User: The target is a CARD domain-containing protein from the fish Astyanax mexicanus, and the binder is a nanobody.

Target: MCEPCLRSLRQRRVSLVDKLERHIDSLVDLLVAKNVFTRDDREEILYEKGPRGKVRKVLDILECKGEEAARIFISASSQLKESDSKTIDQAPKQTTGGLTK

Starting nanobody: QVQLAETGGGLVQPGGARTLSCAASESLSSLVEVGWYRQAPGKPRELVAEIFSNGFARYGDSLKGRFTISRDNAANTVNLQMNNLAPEDTALYYCNAERFAGSRLLSYWGQGTQVTVSS

A model of the two together, with the target as the first chain:
Amino acid sequence: MCEPCLRSLRQRRVSLVDKLERHIDSLVDLLVAKNVFTRDDREEILYEKGPRGKVRKVLDILECKGEEAARIFISASSQLKESDSKTIDQAPKQTTGGLTK
Amino acid sequence: QVQLAETGGGLVQPGGARTLSCAASESLSSLVEVGWYRQAPGKPRELVAEIFSNGFARYGDSLKGRFTISRDNAANTVNLQMNNLAPEDTALYYCNAERFAGSRLLSYWGQGTQVTVSS
Repeated sequence: MCEPCLRSLRQRRVSLVDKLERHIDSLVDLLVAKNVFTRDDREEILYEKGPRGKVRKVLDILECKGEEAARIFISASSQLKESDSKTIDQAPKQTTGGLTK
Repeated sequence: QVQLAETGGGLVQPGGARTLSCAASESLSSLVEVGWYRQAPGKPRELVAEIFSNGFARYGDSLKGRFTISRDNAANTVNLQMNNLAPEDTALYYCNAERFAGSRLLSYWGQGTQVTVSS
């Protein structure tokens, strides 16, 4: 009832994996630097074989850390402006100059 | 390259108040967090307060609610209001900011401003 940030993370889990996989290493660096995650948490995440698995592990650990940790995570993740995960996955411009102004 | 400039230090009497200000060379909206740290002679640097991009603030354990961190987006500064100052608050106070750059986290520090509390 009283954990809106954790609830939001649970509800958005699938989309968060897609959005954050290319940024997960820097997010983990921040969470460790801010003492939200321990060194042991970082090692557990690094054991994951790929970035999508790392995001899932991060979300699982946040469940154990509580609402304040989730709030910090949500704030930090909202500052990710560049993503190779293609926030707009568009085909190249089609047709030769079929684009008129 | 974020440059941080601290102002507001100086000599203050016990029980007094002081506001420190950290001006950033880039918009605060591009920073994941901005914080104040302090280092007294012979002691490790410690967190005083930090504020995240969503406005969430955290404070160091020893401060007893005497300090308040806030953002001034119009001035592009992060301010630390310090009340009821005591000699143990004497320290060099540093501004810190962090931002994401692709897959990296970049950290920036100011040069510090001295606060000295003496009777």

Where is the site?

Advisor: It is mostly helical, spanning target residues S26 to K34 and E68 to L80. Numbering runs sequentially along each chain, not by an antibody scheme. All structures and binding effects here are computed, not measured.

User: The first change is F to V at position 52, in CDR2, where F52 rests against target I72. Does it undermine what the starting design does well?

Advisor: Yes, predicted binding falls sharply. No reliable pose emerges, perhaps because valine is too small to replace the ring.

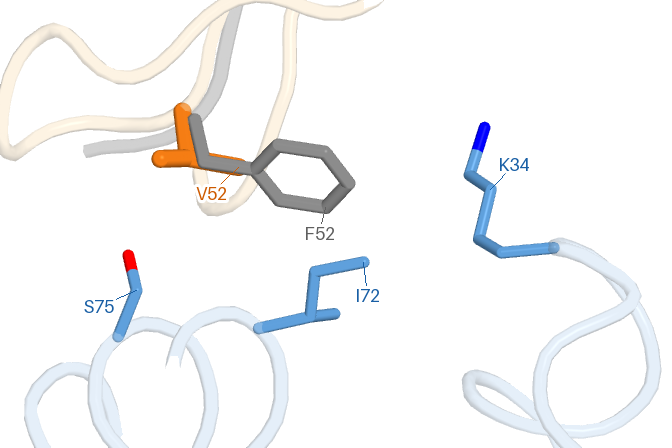
F to V at position 52, overlaid on the earlier pose near target K34, I72 and S75, with old side chains gray, new ones orange and target residues blue. Only one of the repeated predictions is pictured each time, with dashes for its possible hydrogen bonds; the text counts only contacts that most of the models share.

User: Next come E to V at position 33, S to V at 53 and N to D at 54. E33 forms a salt bridge with target K34, S53 hydrogen-bonds to target S75 and Q79, and N54 to S75. True or false: this variant outperforms the start.

Advisor: True, by a wide predicted margin, making it the current lead. The valines trade polar bonds for packing, V33 against target K34 and V53 against S75 and Q79. D54 keeps the S75 bonds and adds a salt bridge to target R71. That charge pair may help, but the three changes share the credit.

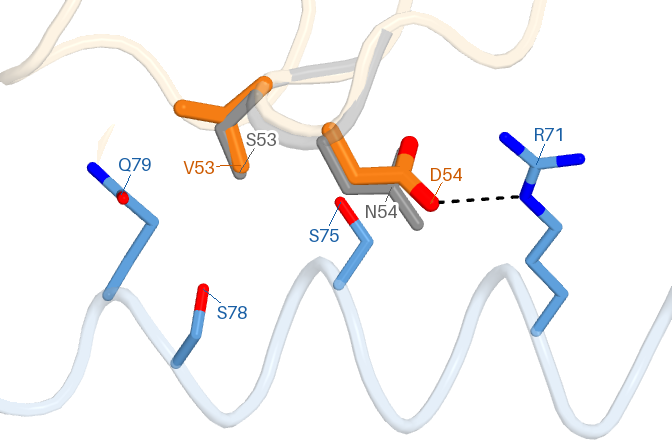
S to V at position 53 and N to D at 54, with target R71, S75, S78 and Q79.

User: Binder R58 touches target I72, pairs with E68 and hydrogen-bonds to the K34 backbone. Is binding worse after R to L at position 58?

Advisor: Yes, it is predicted to be much worse. The pose becomes uncertain, plausibly because leucine can make neither polar interaction.

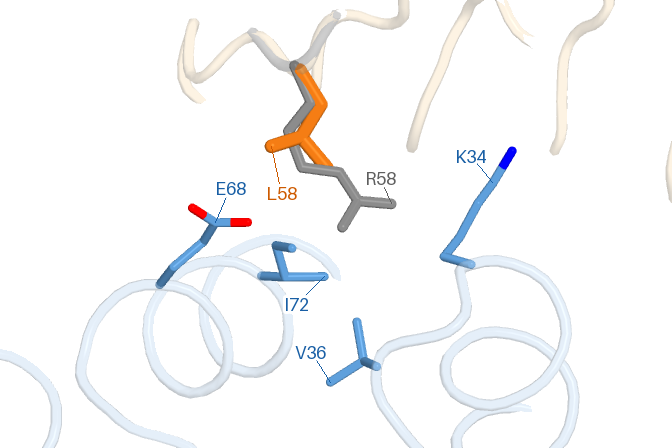
R to L at position 58, overlaid on the earlier pose near target K34, V36, E68 and I72.

User: In CDR3, S103 only grazes target R22 and S26. Rate S to G at position 103: helps, hurts or neutral?

Advisor: It helps predicted binding and joins the current lead. G103 just brushes target S26, and binder G102 loses a backbone hydrogen bond to target H23, so contacts don't explain the gain.

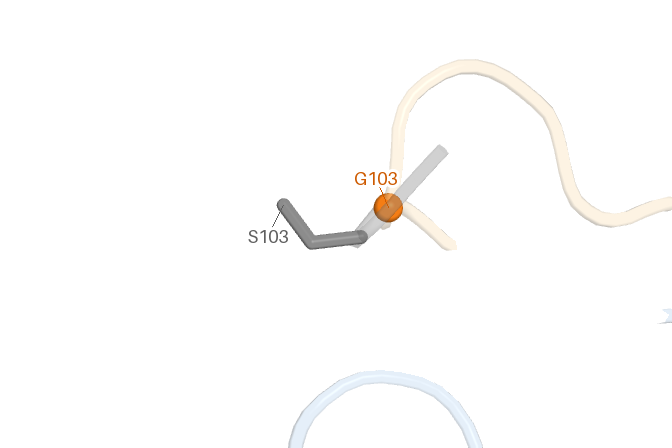
S to G at position 103, with the old binder overlaid on the new pose.

User: Binder R58 still meets target K34, E68 and I72. True or false: R to Y at position 58 boosts affinity.

Advisor: False; predicted affinity drops steeply. Again no dependable pose appears, suggesting that bulk cannot replace arginine's charge and flexible reach.

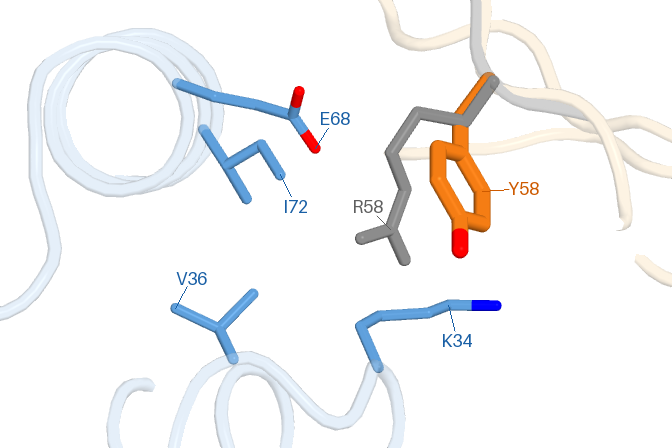
R to Y at position 58, overlaid on the earlier pose near target K34, V36, E68 and I72.

User: In CDR1, S30 lightly touches target Q79. Could S to K at position 30 strengthen binding?

Advisor: No, predicted binding stays level, so serine remains. Lysine also only skims Q79, apparently finding no partner for its charge.

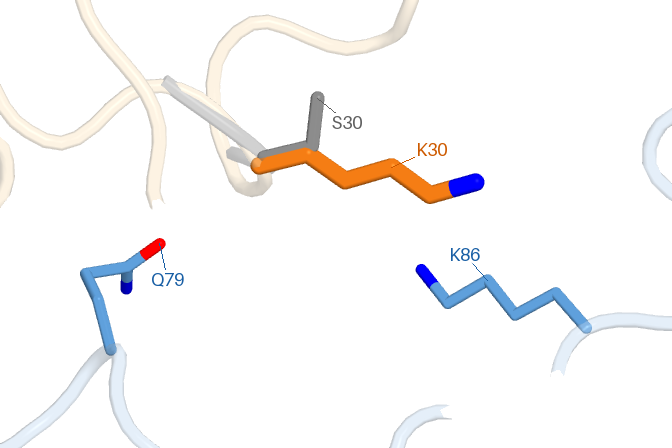
S to K at position 30, with target Q79 and K86.

User: In the current lead, CDR3's E98 makes only faint contact with target L30 and K34. Does E to Y at position 98 undermine the design?

Advisor: No, it improves predicted binding and is carried forward. Y98 lies against target L30, A33 and K34. Binder F52 gains packing on target S75 and A76, and D54 on S78, while some contacts with Q79 and a backbone bond to S75 disappear. An uncharged side chain probably suits this largely nonpolar patch.

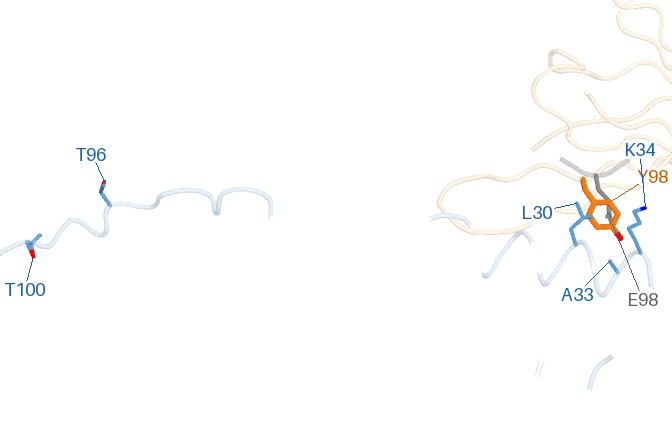
E to Y at position 98, with target L30, A33, K34, T96 and T100.

User: Now take D to E at position 54, R to V at 58 and G to Y at 103. D54 engages target R71, S75 and S78, R58 now just rests on I72, and G103 grazes S26. True or false: this variant outperforms the current lead.

Advisor: False, it is predicted to fall far short. E54 keeps target R71 and S75 but loses S78, V58 still touches I72, and Y103 brushes R22 and S26. Earlier variants make losing R58 a suspect, though it isn't isolated here.

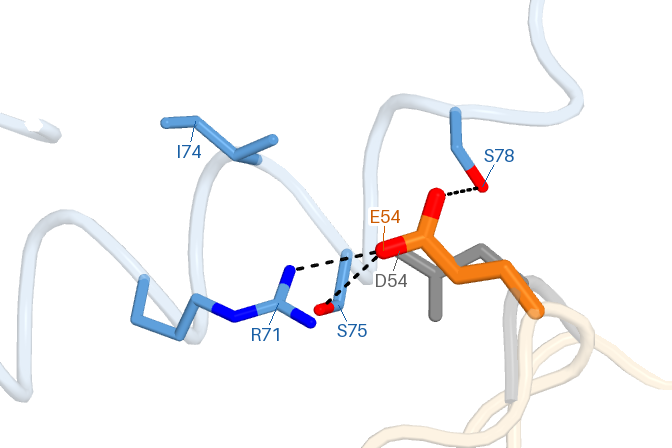
D to E at position 54, with target R71, I74, S75 and S78.

User: Consider S to L at position 29, D to S at 54 and L to I at 105. S29 has no steady contact, D54 pairs with target R71, and L105 sits on target D29 and L30. Is binding worse?

Advisor: Yes, the prediction is worse. Binder L29 gains a backbone bond to target Q79, and I105 keeps leucine's contacts. S54 holds target S75 but loses R71 and S78, a possible cause among the three changes.

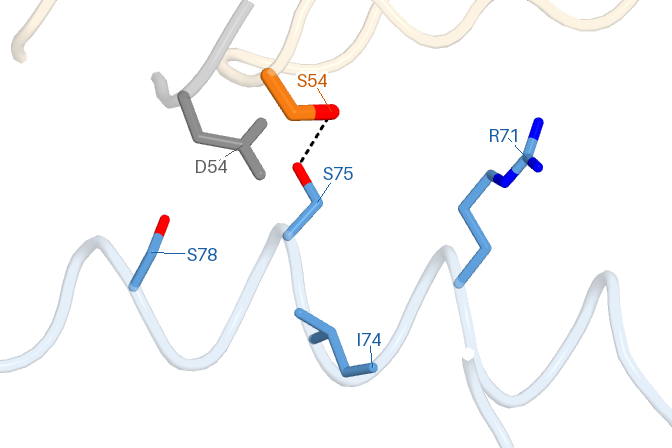
D to S at position 54, with target R71, I74, S75 and S78.

User: Binder Y98 covers target L30, A33 and K34. How would you rate Y to M at position 98?

Advisor: Neutral in the prediction, so tyrosine stays. Methionine packs against K34 alone, suggesting that a sizeable uncharged side chain matters more than the ring's extra contacts.

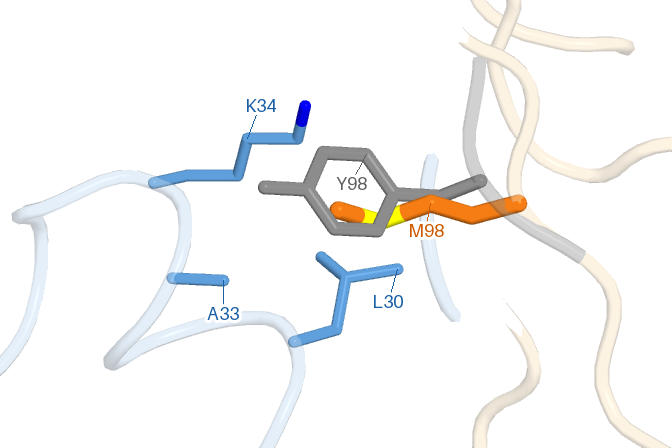
Y to M at position 98, with target L30, A33 and K34.

User: Binder E50 packs against target K34 and forms a salt bridge with it. True or false: E to H at position 50 raises affinity.

Advisor: False; predicted affinity falls a long way. Histidine hydrogen-bonds to K34, but the pose shifts, and CDR2 loses packing on target S75, A76 and S78. The charge pair likely anchors the binder.

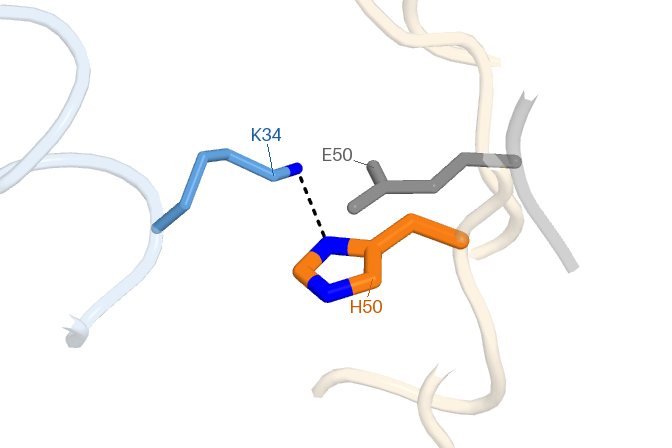
E to H at position 50, with target K34.

User: What about F to I at position 52, D to A at 54 and F to A at 56? F52 contacts target S75 and A76, D54 contacts R71, S75 and S78, and F56 contacts R71, I72 and S75. Could these boost binding?

Advisor: No, they greatly reduce predicted binding. I52 packs on target I72 instead, and both alanines scarcely reach R71. Losing two rings and a salt bridge probably hollows out the interface, though each change's share is unknown.

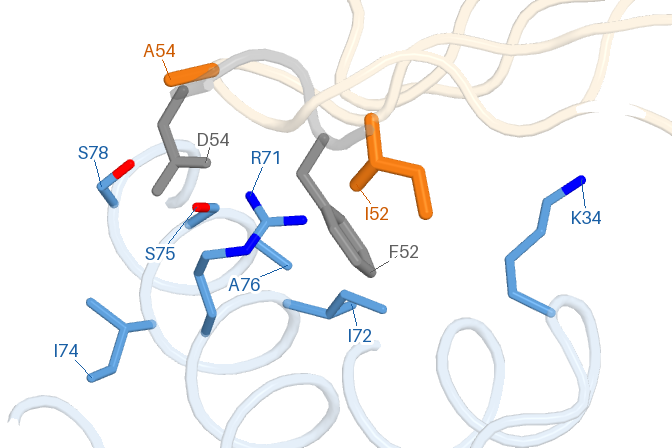
D to A at position 54 and F to I at 52, with target K34, R71, I72, I74, S75, A76 and S78.

User: Does D to H at position 54 alone undermine the current lead, where D54 holds target R71, S75 and S78?

Advisor: Yes, predicted binding weakens. Histidine packs and hydrogen-bonds with S78 but loses R71 and S75, which suggests a small acidic residue fits better.

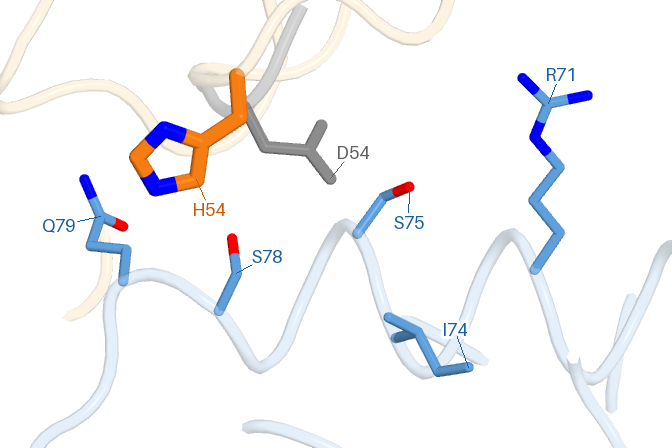
D to H at position 54, with target R71, I74, S75, S78 and Q79.

User: Binder R104 just grazes target S26. True or false: R to Y at position 104 beats the current lead.

Advisor: False, they are predicted to tie, and arginine stays. Tyrosine's contact with S26 is equally faint, so the position seems peripheral.

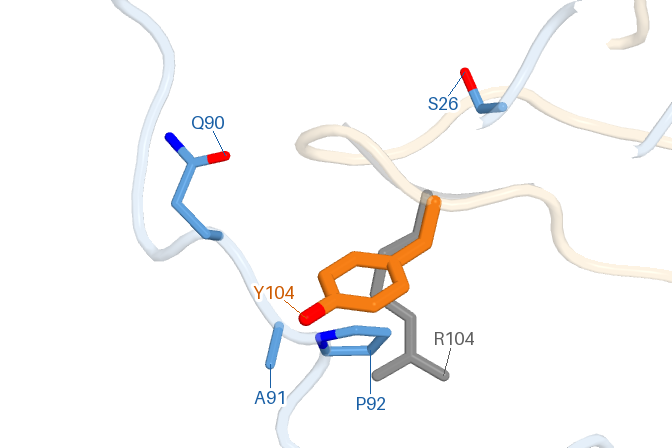
R to Y at position 104, with the old binder overlaid on the new pose near target S26, Q90, A91 and P92.

User: Binder S30 now has no steady target contact. Is binding worse after S to T at position 30?

Advisor: No, it is predicted to be about the same, and serine is kept. Threonine makes no lasting contact either.

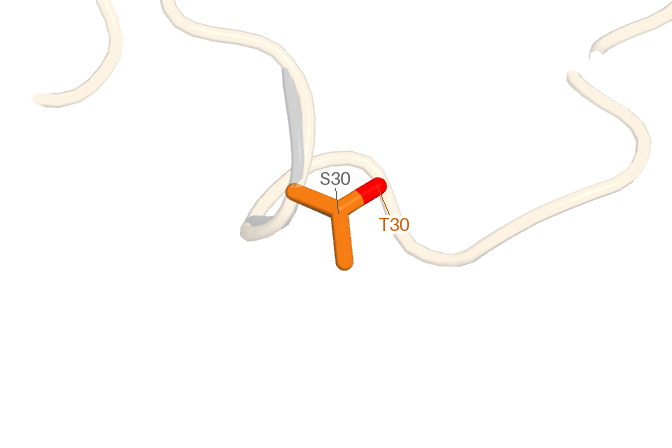
S to T at position 30, with the old binder overlaid on the new pose.

User: Rate Y to R at position 98, where tyrosine lies on target L30, A33 and K34.

Advisor: It hurts predicted binding badly. No trustworthy pose forms, possibly because arginine brings positive charge next to K34.

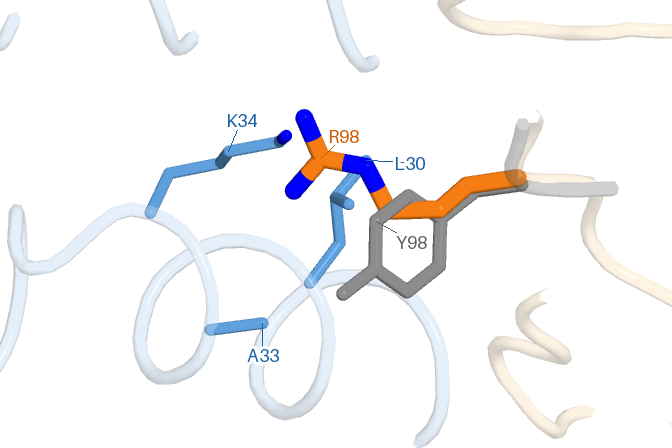
Y to R at position 98, overlaid on the earlier pose near target L30, A33 and K34.

User: Which design is best overall?

Advisor: The current lead, carrying V33, V53, D54, Y98 and G103. It has a confident modelled interface and is predicted to bind far better than the start.

Final nanobody: QVQLAETGGGLVQPGGARTLSCAASESLSSLVVVGWYRQAPGKPRELVAEIFVDGFARYGDSLKGRFTISRDNAANTVNLQMNNLAPEDTALYYCNAYRFAGGRLLSYWGQGTQVTVSS

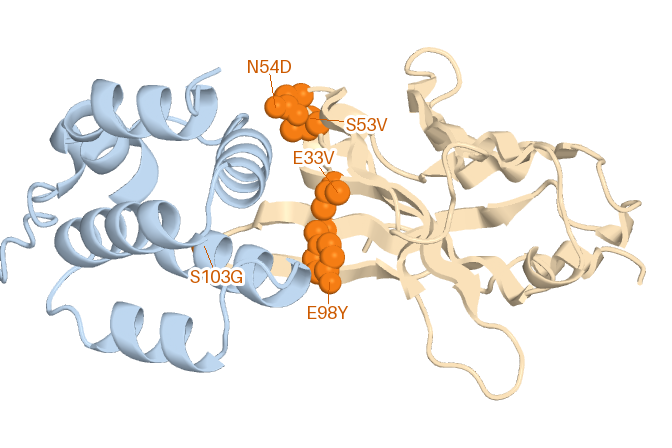
The final complex, target pale blue and binder pale orange, with side chains that differ from the start as orange spheres.

User: What does this target want from a binder?

Advisor: The predictions favor acidic residues facing its positive charges: binder E50 at target K34, and D54 at R71. They favor aromatic F52 and probably F56 along the helix from target R71 to A76, arginine at binder position 58, and tyrosine or methionine at 98. Binder V32, F100 and L105 supply nonpolar packing around target L30, though none is varied alone.

Binder positions 30 and 104 tolerate the changes tried, and glycine is preferred to serine at 103. The predictions argue against shrinking F52, replacing R58, removing either charge pair or putting a positive charge at position 98.